The target is an IraD/Gp25-like domain-containing protein from Persephonella hydrogeniphila: MMLKTEFQNLLEDINQSIDVILFTRKGEKIFEPEFGCGIWELLDRGIEQVPVLIASVYDALNKWEKRIRVDKVKINSFEPNTGQVSIEIYYTMRNNNERGIYRGNLS

The starting binder is an antibody Fv: VH: EVQLVQSGAEVKKPGDSLKISCKGSGYTFTDHGIGWVRQKPGKGLEWMGIIDPDDLETRYSPSSLGQVSISVDKSISTAYLQWSSLKASDTAMYYCARALGRVTVGIGQGRFDYWGQGTLVTVSS VL: QSVLTQPPSVSAAPGQKVTISCSGSNSNIGRYDVSWYQQLPETAPKLLIYEDSRRPSGIPDRFSGSKSGTSATLGITGLQTGDEADYYCGTGDFSLAAEVFGTGTKVTVL

Computed backbone of the complex, before any changes:
Amino acid sequence: MMLKTEFQNLLEDINQSIDVILFTRKGEKIFEPEFGCGIWELLDRGIEQVPVLIASVYDALNKWEKRIRVDKVKINSFEPNTGQVSIEIYYTMRNNNERGIYRGNLS
Amino acid sequence: EVQLVQSGAEVKKPGDSLKISCKGSGYTFTDHGIGWVRQKPGKGLEWMGIIDPDDLETRYSPSSLGQVSISVDKSISTAYLQWSSLKASDTAMYYCARALGRVTVGIGQGRFDYWGQGTLVTVSS
Amino acid sequence: QSVLTQPPSVSAAPGQKVTISCSGSNSNIGRYDVSWYQQLPETAPKLLIYEDSRRPSGIPDRFSGSKSGTSATLGITGLQTGDEADYYCGTGDFSLAAEVFGTGTKVTVL
Repeated sequence: MMLKTEFQNLLEDINQSIDVILFTRKGEKIFEPEFGCGIWELLDRGIEQVPVLIASVYDALNKWEKRIRVDKVKINSFEPNTGQVSIEIYYTMRNNNERGIYRGNLS
Repeated sequence: EVQLVQSGAEVKKPGDSLKISCKGSGYTFTDHGIGWVRQKPGKGLEWMGIIDPDDLETRYSPSSLGQVSISVDKSISTAYLQWSSLKASDTAMYYCARALGRVTVGIGQGRFDYWGQGTLVTVSS
Repeated sequence: QSVLTQPPSVSAAPGQKVTISCSGSNSNIGRYDVSWYQQLPETAPKLLIYEDSRRPSGIPDRFSGSKSGTSATLGITGLQTGDEADYYCGTGDFSLAAEVFGTGTKVTVL
């Protein structure tokens, strides 16, 4: 049985990991150039198709955060002129089937 | 205990409408997608589509798009599969199945942990 | 026509091992988790394996799953007459934007 404090720490660690993955542009880490999320290249090219943006987020998280199964990626708002993306990630921890939610604003 | 209970067998004629149901119990209905899977006589499983009951986001297989309608009634934890005009080729066993979690349209997430007992639909003249 | 190909049938004596292949592509098995389902005669499918190799509660460890590249494998050891069923792999497919099942494999216990 996992203590409440240990569970909350795990959730915070996972959400911090998600944040790092989403906010890292591929190529930014010199010794691990594939690490990160491809969404930044799409936004740079002016890609506005939400399903394409969602797929890039799924690919990054599936590759780099193995502790979770990504259940749903929601883009709540997208500002093409500023590149701001409001996103929610619903996920399930693979080892205990507990749920988590990441909320973030990509700019 | 998680259960998916489907409506009973149907014998229909070409051109008839039909709505079959799948009632979920033993879990929070809006936390899990509901998929529909058909199995024609002597054939394998074929995914027809899936719905997220929380936001009603729905995806159909190419062969099902425009042929059937998937819907839910959250107040009674029930999913539906509906035809406006049945064809003889719609003769099949229809299963509902629960996804492991919420679902996103266009992404491979159809991992089905609980299945209904099936609804046999026979369409003949 | 399914994009996931399985052998139509396999057979073995009680106590033996069978393996069932599921051949796909980078659009499906190479991209998404694989599940396996057992369908006993006249019954609904039941989940045997998810996330390539994990077993749900209540599934004995003589059922195993693995994946390499674009191919997945279900293994059944200690074969029993109650294992006589159809077995399906399942996963998503990116190009179809859909879920897909394999063609199915009938396991016969000799």

Numbering is sequential along each chain. All structures and outcomes here come from computation, with no affinity measured.

The target site combines a helical surface (Ile54, Ala55, Tyr58, Asp59, Asn62), strand residues including Arg69, Asp71, Lys72, Val73 and Arg99, and loop residues Arg94 and Asn95. Initially, heavy-chain CDR-H3 lies against target Tyr58 and the Arg69 to Val73 strand, while CDR-H1 meets target Arg99 and CDR-H2 meets Lys72. The light chain forms salt bridges with target Asp59, Arg69 and Arg94. Each mutant is made from, and compared with, the best design so far, called the incumbent.

## Mutant 1: R111Q and D113E

Heavy-chain R111Q and D113E, both in CDR-H3, are together predicted to strengthen binding. Heavy-chain Arg111 presses against target Arg69, bringing positive charges together, whereas neutral glutamine only grazes it. Position 113 has no stable target contact as either acid. Reduced repulsion is a plausible explanation, although neither substitution is tested alone. Both are carried forward.

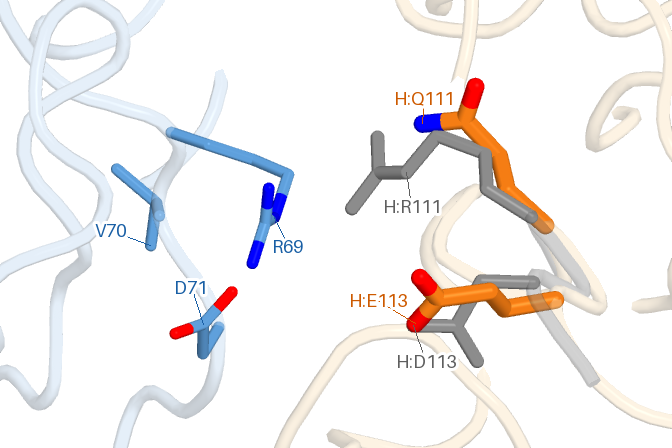
Heavy-chain R111Q and D113E with target Arg69, Val70 and Asp71, showing old side chains in gray, new ones in orange and target residues in blue. Dashes in these pictures mark polar contacts in a single prediction; the discussion ignores those that don't recur across predictions.

## Mutant 2: Q109Y and R31N

Pairing heavy-chain Q109Y with light-chain R31N is computed to be strongly unfavorable. In the incumbent, heavy-chain Gln109 hydrogen-bonds to the backbone of target Val70 and Asp71, and light-chain Arg31 in CDR-L1 forms a salt bridge with target Asp59. Asparagine cannot supply that charge, and tyrosine lacks glutamine's amide. The mutant has no reliable pose, and either change could be responsible.

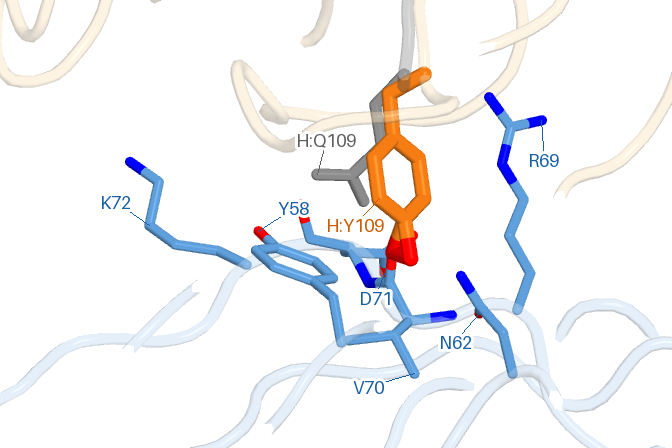
Heavy-chain Q109Y with target Tyr58, Asn62 and Arg69 through Lys72.

## Mutant 3: V103I

Heavy-chain V103I in CDR-H3 is predicted to weaken binding sharply, leaving the complex's geometry uncertain. Heavy-chain Val103 hydrogen-bonds to target Lys72 through its backbone, which isoleucine shares. The contacts do not explain so large an effect from one extra carbon.

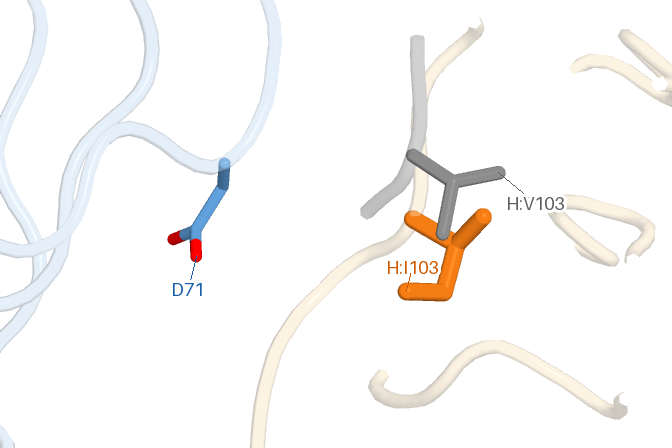
Heavy-chain V103I beside target Asp71.

## Mutant 4: G110A

Heavy-chain G110A is computed to be favorable and joins the incumbent. Neither residue makes lasting contact with the target, so the benefit is probably indirect. Alanine permits fewer backbone conformations than glycine and may steady CDR-H3.

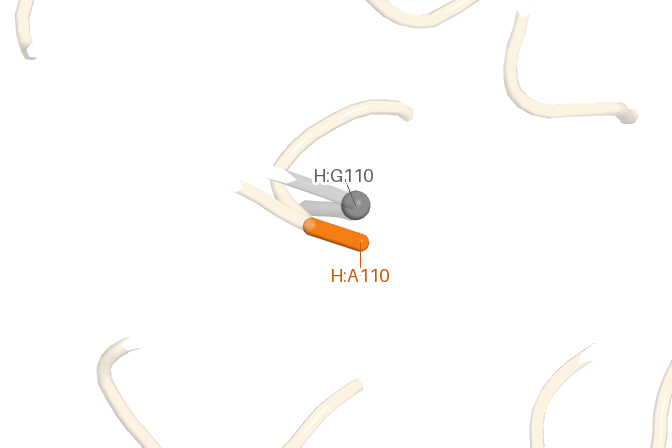
Heavy-chain G110A, with no target residue near enough to draw.

## Mutant 5: D52N

With heavy-chain D52N in CDR-H2, binding is predicted to weaken greatly. Heavy-chain Asp52 sits against target Lys72 and forms a salt bridge with it. Asparagine keeps nearly the same shape but removes the charge, and no convincing pose emerges. This suggests that the negative charge itself matters, even with heavy-chain Asp55 and Glu57 still present.

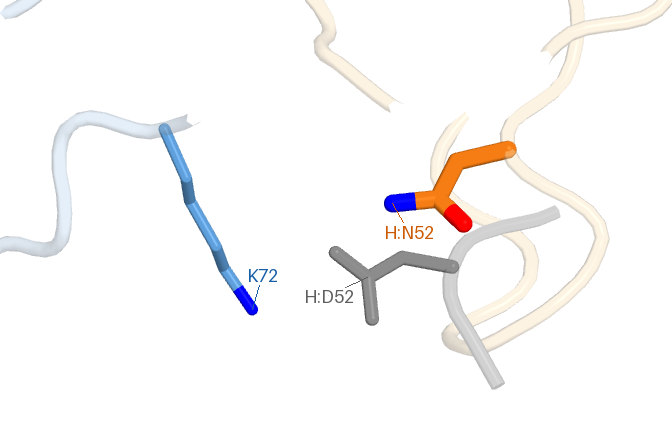
Heavy-chain D52N beside target Lys72.

## Mutant 6: R102Y

Heavy-chain R102Y in CDR-H3 is computed to be highly unfavorable. Heavy-chain Arg102 rests on target Lys72 and lies near Lys74, so removing its charge might seem helpful. Yet the tyrosine mutant cannot be placed with confidence. Arginine's long, flexible side chain may fit where a rigid ring cannot, outweighing any repulsion.

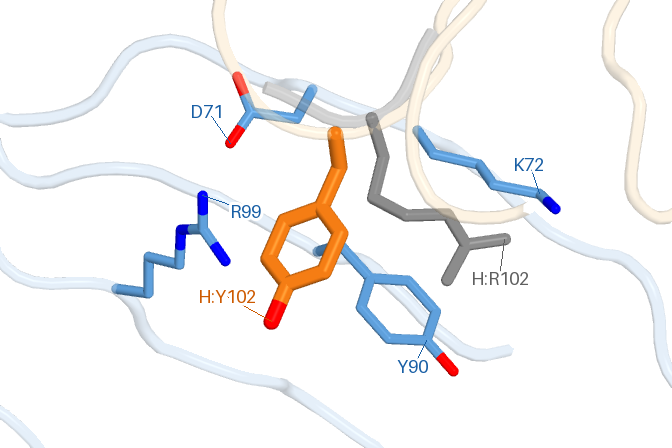
Heavy-chain R102Y with target Asp71, Lys72, Tyr90 and Arg99.

## Mutant 7: V103Q and Q109Y

Heavy-chain V103Q and Q109Y together are computed to be roughly neutral, so the incumbent stays. The pose shifts, and heavy-chain Gln103 contacts target Tyr58 and Lys72, hydrogen-bonding to Tyr58 and the backbone of Asp71 and Val73. Heavy-chain Gln109 both touches and hydrogen-bonds to target Tyr58 in the incumbent, but tyrosine keeps only the packing.

Elsewhere, heavy-chain Arg102 gains a backbone bond with target Asp71 and moves away from Lys74, while heavy-chain Thr104 loses its bond to target Val73. Light-chain Asp33 loses its salt bridge with target Arg94, and light-chain Arg54 approaches that like charge. Gains and losses appear to cancel.

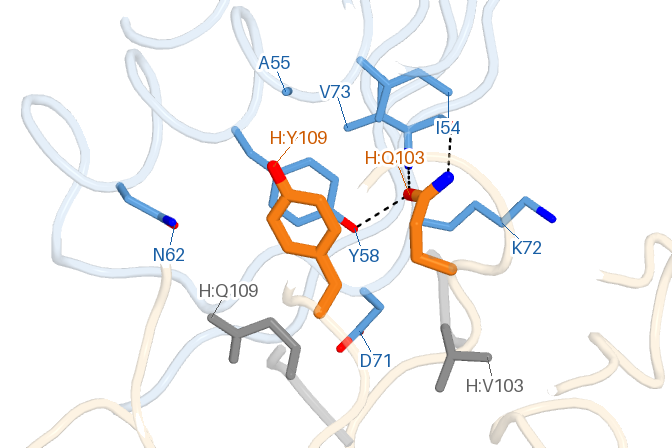
Heavy-chain V103Q and Q109Y with target residues including Tyr58, Asp71, Lys72 and Val73.

## Mutant 8: D52Y and E51W

Combining heavy-chain D52Y with light-chain E51W is predicted to weaken binding severely, and no dependable pose results. Heavy-chain Asp52 pairs with target Lys72, while light-chain Glu51 in CDR-L2 bridges target Arg69 and Arg94. Bulky, uncharged rings cannot replace those salt bridges, though their separate costs are unknown.

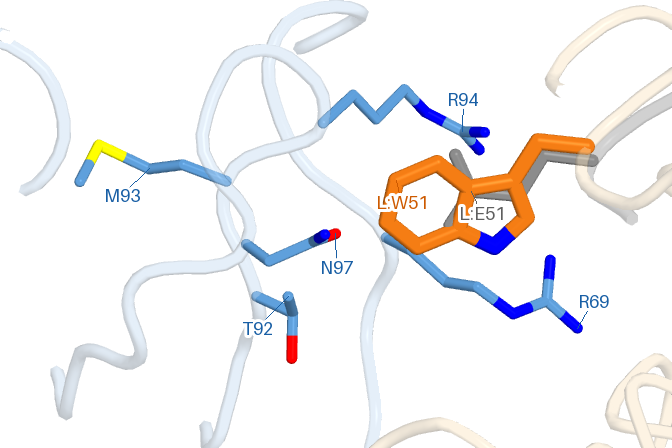
Light-chain E51W with target Arg69, Thr92, Met93, Arg94 and Asn97.

## Mutant 9: V103T

Heavy-chain V103T is computed to be very unfavorable, with no trustworthy placement on the target. Threonine resembles valine in shape but trades a methyl group for a hydroxyl. Valine's hydrogen bond to target Lys72 uses only its backbone, so the contacts again leave the sensitivity unexplained.

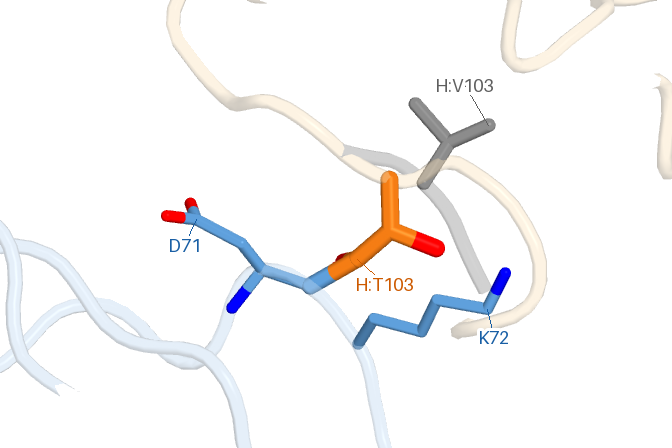
Heavy-chain V103T beside target Asp71 and Lys72.

## Mutant 10: R31K and D33G

Light-chain R31K and D33G in CDR-L1 are predicted to weaken binding substantially, leaving the pose unresolved. Light-chain Arg31 pairs with target Asp59 and bonds through its backbone to target Asn62, while light-chain Asp33 pairs with target Arg94. Lysine retains the charge with different geometry, and glycine removes the acid entirely. Either could disturb this charge pairing.

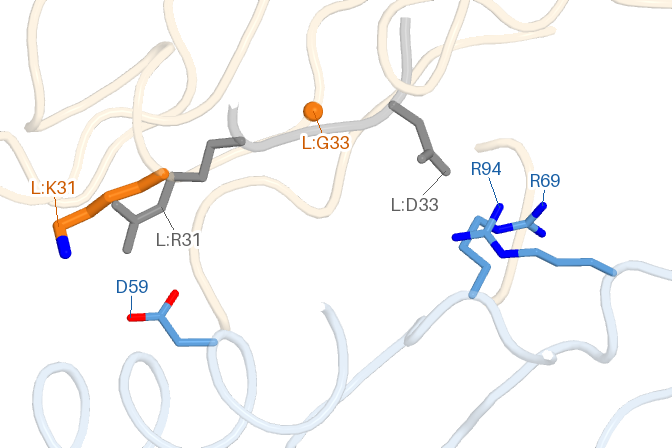
Light-chain R31K and D33G with target Asp59, Arg69 and Arg94.

## Mutant 11: V103W and I107W

Heavy-chain V103W and I107W in CDR-H3 are computed to be markedly unfavorable. Heavy-chain Ile107 lies on target Ala55 and Tyr58, and tryptophan extends this contact to Pro51 and Ile54. Heavy-chain Trp103 merely brushes target Asp71 and Lys72, losing valine's backbone bond, and heavy-chain Arg102 moves away from target Lys74. Despite the wider packing, the large rings may fit the loop poorly; neither can be singled out.

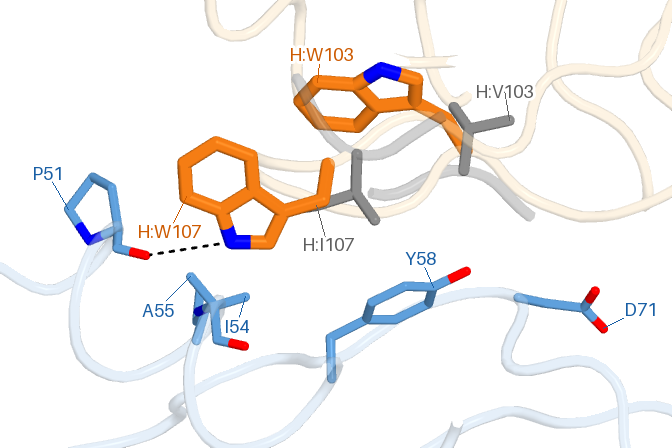
Heavy-chain I107W and V103W with target Pro51, Ile54, Ala55, Tyr58 and Asp71.

## Mutant 12: D52R and F94H

Heavy-chain D52R with light-chain F94H is predicted to weaken binding greatly, and no credible pose remains. Arginine reverses the charge that pairs heavy-chain Asp52 with target Lys72, whereas light-chain Phe94 in CDR-L3 only skims target Ala55. Given the D52N result, the reversal is the likelier cause, although histidine may contribute.

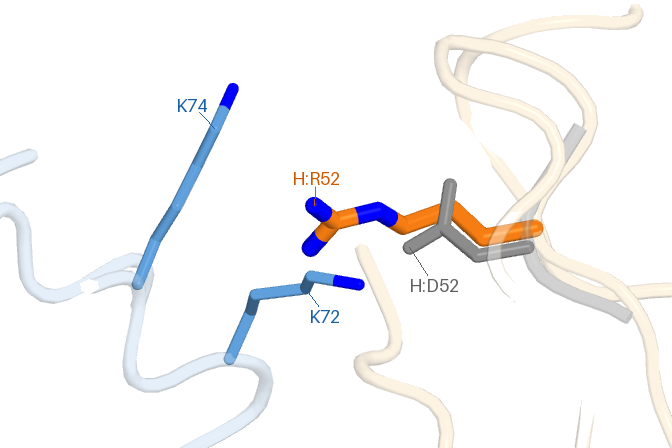
Heavy-chain D52R, overlaid on the incumbent's pose, with target Lys72 and Lys74.

## Mutant 13: V103I and E99P

Heavy-chain V103I with light-chain E99P is computed to be favorable, and both enter the incumbent. Heavy-chain Ile103 only lightly touches target Asp71 and Lys72, without valine's backbone bond, and heavy-chain Gln109 loses its packing against target Tyr58. Light-chain position 99 in CDR-L3 has no persistent target contact before or after.

These contacts do not account for the gain. V103I fares badly in mutant 3, but here both G110A and E99P accompany it. Either might shape the loops to accommodate isoleucine.

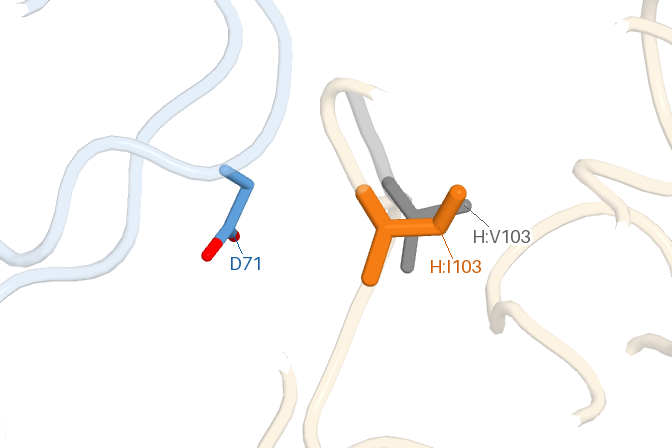
Heavy-chain V103I beside target Asp71.

## Mutant 14: T104N and Q109Y

Heavy-chain T104N and Q109Y are predicted to weaken binding considerably. Heavy-chain Thr104 in CDR-H3 packs against target Tyr58 and hydrogen-bonds to the backbone of Asp71 and Val73. Asparagine keeps the Val73 bond and touches Lys72, but loses the Tyr58 and Asp71 contacts. Heavy-chain Tyr109, like the glutamine it replaces, only grazes target Tyr58, and also brushes Arg69 and Val70. Heavy-chain Ile103 gains a backbone bond to target Lys72. Losing threonine's fit plausibly outweighs these gains, though the substitutions are not separated.

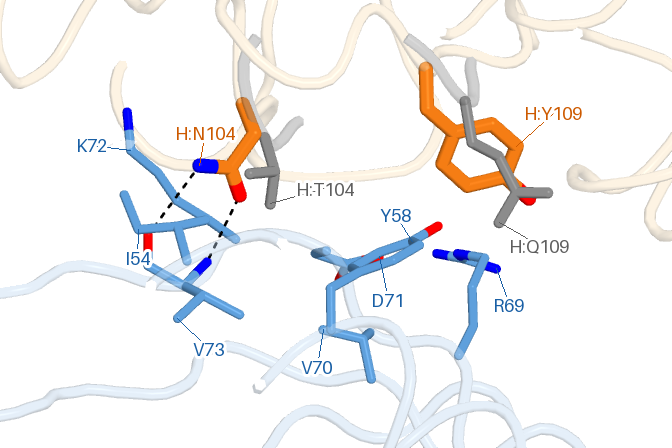
Heavy-chain T104N and Q109Y with target Ile54, Tyr58 and Arg69 through Val73.

## The resulting design

Mutant 13 is best overall, with a confidently modelled interface and far stronger predicted binding than the start. It carries heavy-chain V103I, G110A, R111Q and D113E, plus light-chain E99P.

Its sequence is: VH: EVQLVQSGAEVKKPGDSLKISCKGSGYTFTDHGIGWVRQKPGKGLEWMGIIDPDDLETRYSPSSLGQVSISVDKSISTAYLQWSSLKASDTAMYYCARALGRITVGIGQAQFEYWGQGTLVTVSS VL: QSVLTQPPSVSAAPGQKVTISCSGSNSNIGRYDVSWYQQLPETAPKLLIYEDSRRPSGIPDRFSGSKSGTSATLGITGLQTGDEADYYCGTGDFSLAAPVFGTGTKVTVL

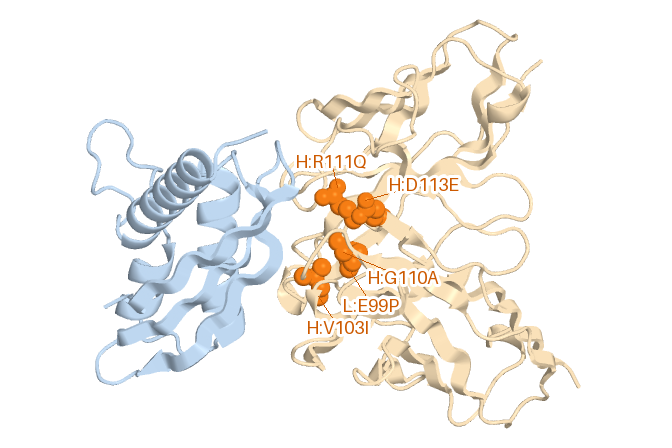
The final complex, with the target pale blue, the binder pale orange and the substituted side chains as orange spheres.

The predictions favor acids facing this target's basic residues. Heavy-chain Asp52, Asp55 and Glu57 surround target Lys72, with the clearest evidence for Asp52. Heavy-chain Asp31 and His32 engage target Arg99. Light-chain Glu51 meets target Arg69 and Arg94, and light-chain Asp33 also meets Arg94. Target Asp59 takes the opposite charge, supplied by light-chain Arg31.

In CDR-H3, the favored arrangement has small, polar heavy-chain Thr104 bonding to the target's Asp71 and Val73 backbone, aliphatic Ile107 on target Ala55 and Tyr58, and Leu100 on target Arg69. Heavy-chain Arg102 is worth keeping despite the neighboring lysine. Alanine is preferred to glycine at heavy-chain 110, and neutral glutamine at 111 is favored in combination with Glu113.

The predictions argue against removing salt-bridging charges or assuming that larger aromatic side chains improve the fit. They also advise against changing heavy-chain 103 without considering the surrounding loops, since its computed effect depends on the substitutions that accompany it.